# Antibody Fv substitutions against a DUF1292 domain-containing protein from Bacillota

Target sequence: MEFSKVATEMNTRIENGEQETVEIELDHGEIVNCAIMIVLTVNDKDYIVLLPLDKNGQNHDGNVWFYEFIWDGSDKEPELGYISDDAEYEAVSEAFDLYLDDVEFDELVELPEEGLDGEE

Starting Fv: VH: QVQLVQSGAEMKKPGSSVKVSCKASGGKFNRFKIDWVRQAPGQGLEWMGGISNRRGKLKYAEKFQGRLTITADRATNTAYMELSSLRFEDTAIYYCARLQYKRDSLFKKQYWGQGTLVTVSS VL: DIVMTQSPLSLPVTPGEPASISCRSNQSINHPLFWFNFNWYLQRPGQSPQVLIYFAFIQAPGVPDRFSGSGSGTDFTLKISRVEAEDVGVYYCMQKTRRQKTFGPGTKVDIK

The modelled site has an acidic helical stretch around E90 to F105, a loop around H60 to V64, and the strand residues M37, L51 and F66. Binder residues are prefixed VH or VL, and unprefixed residues belong to the target. Numbering is sequential along each chain and follows no antibody scheme. All structures and binding outcomes here are computed, not measured.

## 1. VH K33R and VL F34I

Calculations indicate that VH K33R with VL F34I favors complex formation relative to the starting design. In CDR-H1, the arginine keeps the lysine's packing on E104 and F105 but lacks its salt bridge to D101. The CDR-L1 substitution gives up only marginal contact. Elsewhere, VH R31 pairs with D97, and the like-charge approaches of VH D35 to E104 and VH D104 to D97 disappear, which may explain the gain. This variant becomes the current lead.

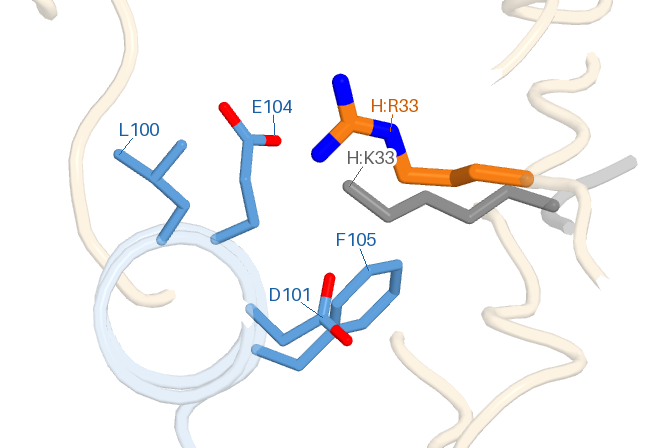
VH K33R is shown near L100, D101, E104 and F105, with the old side chain gray, the new one orange and target residues blue. In every panel, a dashed line is a polar contact in that particular model; the description keeps to bonds found in a majority of the models.

## 2. VH D104S and VH S105K

For VH D104S with VH S105K, the predicted call is reduced binding. The new CDR-H3 serine keeps hydrogen bonds to V64 and S93 but loses the one to Y89. The lysine trades a bond to the G62 backbone for bonds to N63 and the D61 backbone. The pose shifts, and VH R103 releases S93. Weaker anchoring on the helix may be responsible, and the pair is not kept.

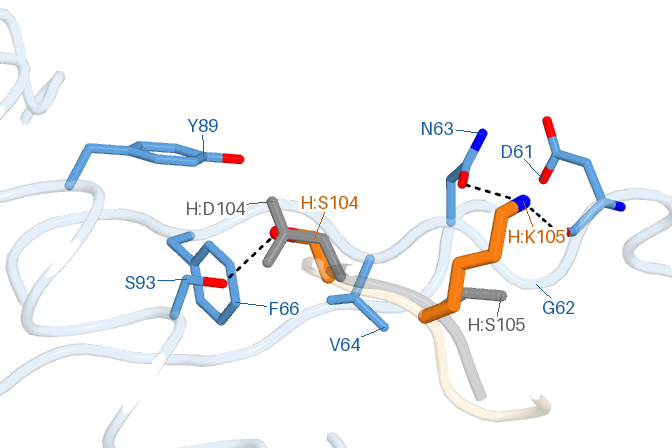
VH D104S and VH S105K are shown with D61 to V64, F66, Y89 and S93.

## 3. VH R33Q and VH Y101D

Against the current lead, the computed outcome for VH R33Q with VH Y101D is a large loss. VH R33 packs on E104 and F105 in the lead, and VH Y101 grazes D97, but the variant yields no reliable pose for comparison. Removing a positive charge and adding a negative one beside an acidic helix is plausibly unfavorable. Neither is retained.

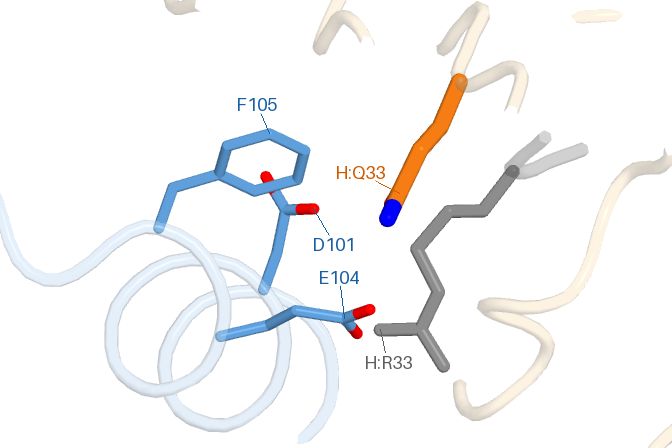
VH R33Q is shown with D101, E104 and F105.

## 4. VH R31H, VH F107W and VL L33V

Together, VH R31H, VH F107W and VL L33V leave predicted affinity about as it is. The histidine loses the salt bridge to D97, the tryptophan packs on D61 but no longer on G62, and the shorter valine only brushes M37. These contacts appear dispensable in this pose, although opposing effects could cancel. The current lead stands.

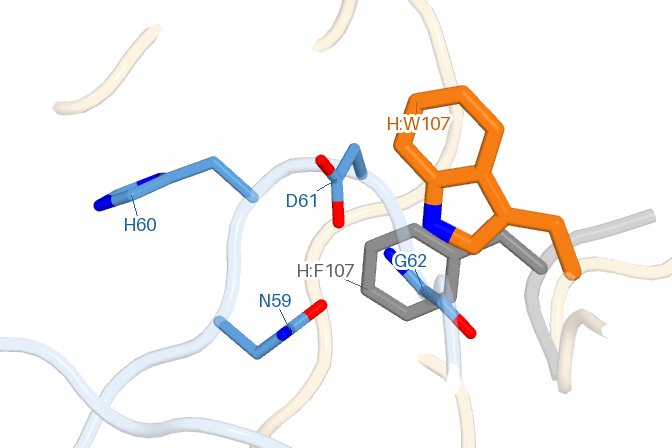
VH F107W is shown with N59, H60, D61 and G62.

## 5. VH K59S and VL N37L

For VH K59S with VL N37L, the predicted outcome is essentially no change in affinity. The CDR-H2 serine packs on F105 as the lysine does, suggesting that this contact needs no charge. VL position 37 stays peripheral with either residue. The pose shifts and VH L106 gains packing on L100 without net benefit, so the pair is set aside.

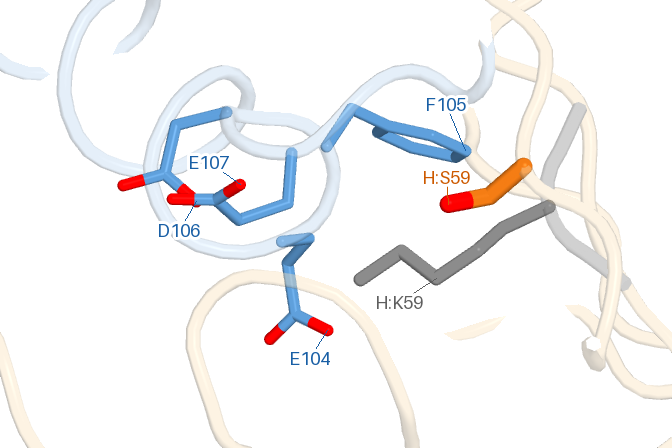
VH K59S is shown with E104, F105, D106 and E107.

## 6. VH S105K and VH F107Y

The modelled effect of VH S105K with VH F107Y is strongly favorable for binding. The lysine hydrogen-bonds to and packs on N63, replacing the serine's bond to the G62 backbone. The tyrosine keeps the phenylalanine's packing on G62 but leaves D61. In the shifted pose, VH Y101 hydrogen-bonds to E90 and S93, so the benefit may come from CDR-H3 engaging loop and helix together. Since VH S105K also appears in the unfavorable variant 2, its value seems to depend on context. This variant becomes the current lead.

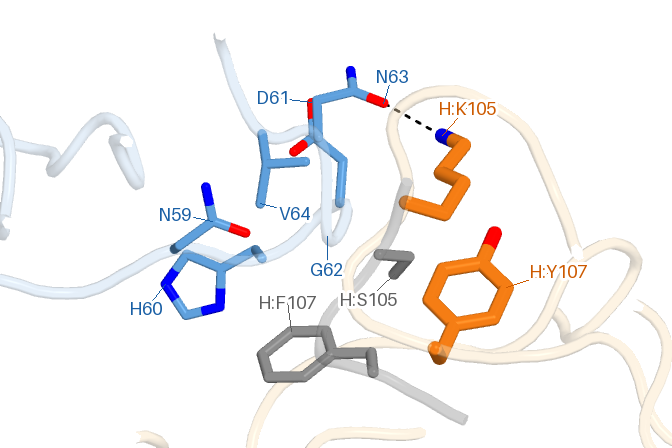
VH S105K and VH F107Y are shown along the target loop from N59 to V64.

## 7. VH L58I and VH D104S

Calculations indicate that VH L58I with VH D104S favors complex formation. The CDR-H2 isoleucine, like the leucine, makes only glancing contacts. The serine loses packing on Y89 but, unlike in variant 2, preserves the hydrogen bond to it, along with those to V64 and S93. Shedding a negative charge near the acidic helix may help when these bonds survive, though the two substitutions are not separated. Both enter the current lead.

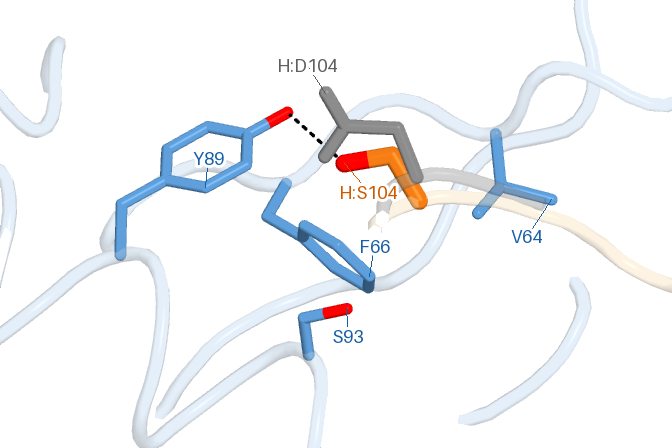
VH D104S is shown with V64, F66, Y89 and S93.

## 8. VH G50H, VH R55V and VL I58V

For VH G50H, VH R55V and VL I58V together, the predicted call is sharply reduced binding. The histidine adds packing on E104 and F105. The VH valine also reaches F105 but forfeits the arginine's salt bridge to D102 and packing on L98, while the VL valine withdraws from H60, D61 and G62. The pose shifts, and VH S52 releases D101. Added bulk at the former glycine and lost loop packing may both contribute. None is kept.

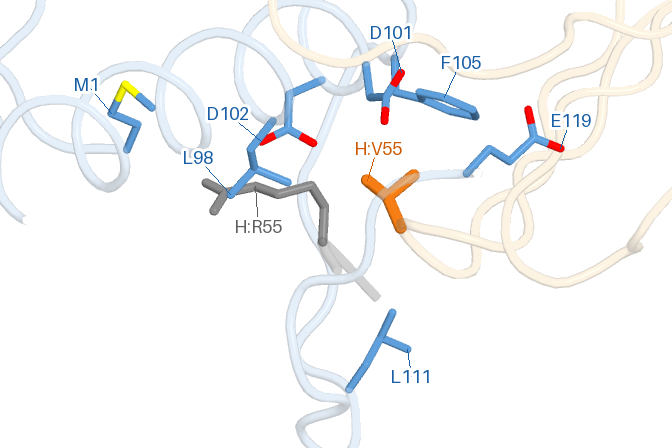
VH R55V is shown with target residues including L98, D101, D102 and F105.

## 9. VL K96R and VL K101N

Relative to the current lead, the computed outcome for VL K96R with VL K101N is a large loss. Both CDR-L3 lysines form salt bridges with E104 in the lead. The arginine keeps this pairing and adds packing, whereas the asparagine makes no stable contact. The pose shifts, and VH Y101 leaves E90 and S93 for D101. That rearrangement may matter more than the missing charge. The pair is dropped.

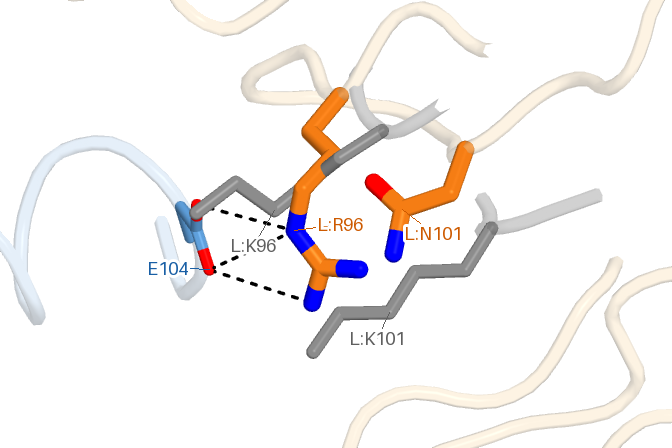
VL K96R and VL K101N are shown with E104.

## 10. VH K109E, VL A56V and VL K101N

Together, VH K109E, VL A56V and VL K101N improve predicted affinity. The first two positions make no lasting target contact before or after substitution. The asparagine gives up the salt bridge to E104, while VH R33 gains packing on D101. The contacts do not readily explain the improvement. However, VL K101N is tolerated here, which casts suspicion on VL K96R in variant 9. All three enter the current lead.

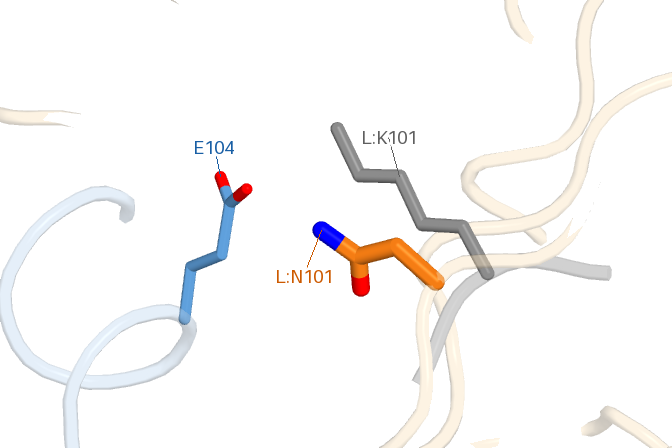
VL K101N is shown with E104.

## 11. VH R33F, VH Y101P and VH R103P

For VH R33F with VH Y101P and VH R103P, the predicted outcome is a loss of affinity. The phenylalanine preserves packing on D101 and F105 but cannot replace the arginine's salt bridge to E104. The prolines remove the tyrosine's hydrogen bonds to E90 and S93 and the VH R103 salt bridges to D86 and E90, and the pose shifts. Losing these polar anchors probably outweighs the contacts that VH S104 gains. The current lead stands.

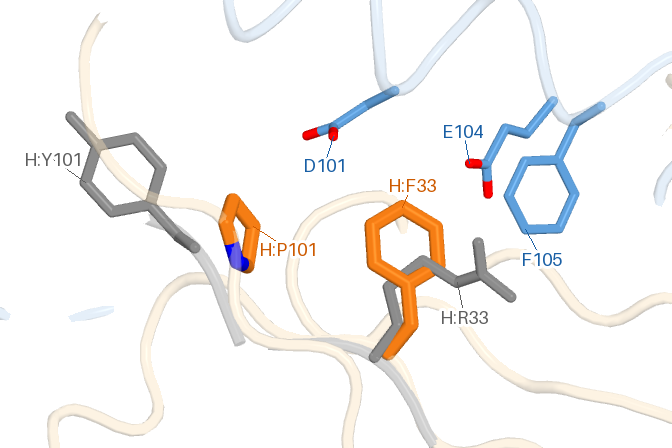
VH R33F and VH Y101P are shown with D101, E104 and F105, with the old binder laid onto the new pose.

## 12. VH Y107L and VL Q59H

The modelled effect of VH Y107L with VL Q59H is unfavorable for binding. The leucine packs on D61 instead of G62. In CDR-L2, the histidine replaces a faint contact with hydrogen bonds to Q58 and N59 and packing on H60. However, the pose shifts, breaking the links from VH R31 to E94 and VH S52 to D101. Gains on the loop seem to come at the helix's expense, and neither substitution is retained.

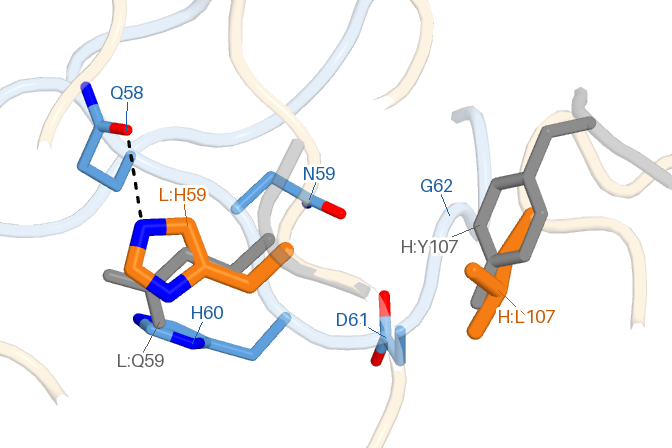
VL Q59H and VH Y107L are shown with Q58 to G62, with the old binder laid onto the new pose.

## 13. VH R55T and VL L33I

Calculations indicate that VH R55T with VL L33I is roughly neutral toward complex formation. The threonine loses the salt bridge to D102 and most of the arginine's packing. The isoleucine settles against E15, and VH R54 adds contacts with E94, possibly compensating. The D102 bridge thus seems replaceable, and its loss alone is unlikely to explain variant 8. The current lead is unchanged.

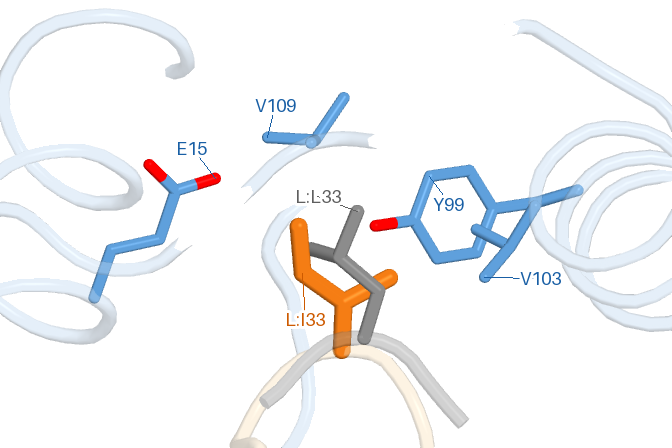
VL L33I is shown with E15, Y99, V103 and V109.

## 14. VH Y101P, VH R103P and VL R99Y

For VH Y101P, VH R103P and VL R99Y together, the predicted call is reduced binding. The prolines again remove the polar contacts with D86, E90 and S93, although VH P101 packs on D97. VL position 99 is marginal with either residue. Because VH R33 is intact here, the prolines shared with variant 11 are the likely liability. None is kept.

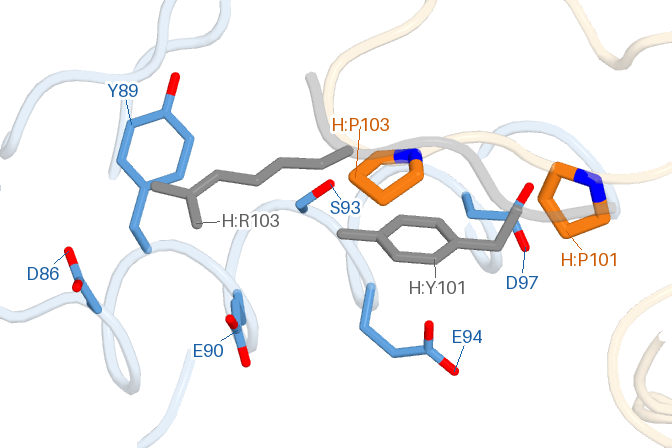
VH Y101P and VH R103P are shown with D86, Y89, E90, S93, E94 and D97.

## 15. VH K108Y and VL Q59L

Against the current lead, the computed outcome for VH K108Y with VL Q59L is a large loss. The CDR-H3 lysine forms salt bridges with D97 and D101, whereas the tyrosine offers only a hydrogen bond to D97. The leucine, like the glutamine, just grazes H60. The pose shifts, and VH Y101 loses its hold on E90 and E94. The missing positive charge is the likelier cause, and the pair is not kept.

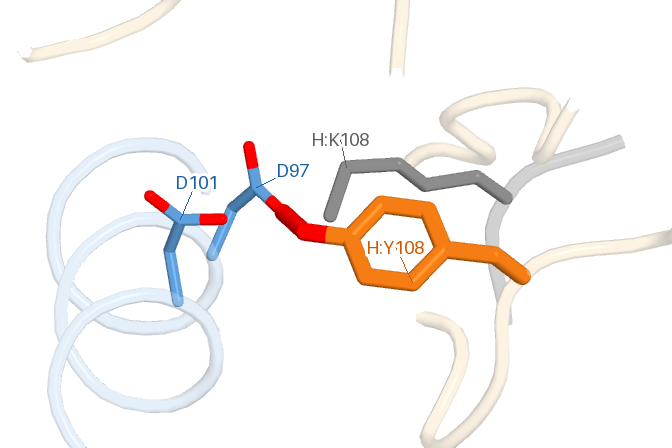
VH K108Y is shown with D97 and D101.

## Final design and target preferences

Variant 10 is the best overall, with a confidently modelled interface and much better predicted binding than the start. It carries VH K33R, L58I, D104S, S105K, F107Y and K109E, and VL F34I, A56V and K101N.

Final Fv: VH: QVQLVQSGAEMKKPGSSVKVSCKASGGKFNRFRIDWVRQAPGQGLEWMGGISNRRGKIKYAEKFQGRLTITADRATNTAYMELSSLRFEDTAIYYCARLQYKRSKLYKEQYWGQGTLVTVSS VL: DIVMTQSPLSLPVTPGEPASISCRSNQSINHPLIWFNFNWYLQRPGQSPQVLIYFVFIQAPGVPDRFSGSGSGTDFTLKISRVEAEDVGVYYCMQKTRRQNTFGPGTKVDIK

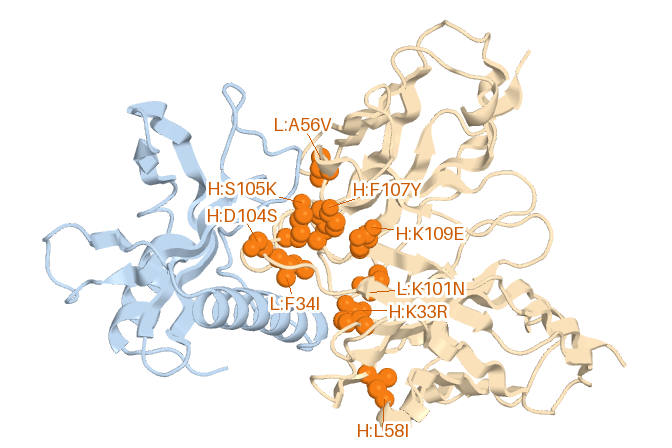
The whole final complex is shown with the target pale blue, the binder pale orange and side chains that differ from the start as orange spheres.

Although no substitution is tested alone, the predictions favor positive side chains along the acidic helix: VH R103 at D86 and E90, VH K108 at D97 and D101, and VH R33 and VL K96 at E104. They also favor a hydrogen-bonding aromatic at VH 101, facing E90 and S93, and a small polar residue at VH 104. Along the target loop, they favor VH K105 at N63, an aromatic at VH 107 and VL I58 against H60 to G62. Hydrophobic packing comes from VH L106 on M37, L51 and F96, and from CDR-H2 on F105.

Not every charge appears necessary, since VH 31, 55 and 59 and VL 101 each lose theirs in some variant without a predicted net penalty. The predictions disfavor variants with proline at VH 101 and 103, aspartate at VH 101, bulk at VH 50, arginine at VL 96 or loss of the charge at VH 33 or 108. They also disfavor new local contacts that pull the Fv out of register with the helix.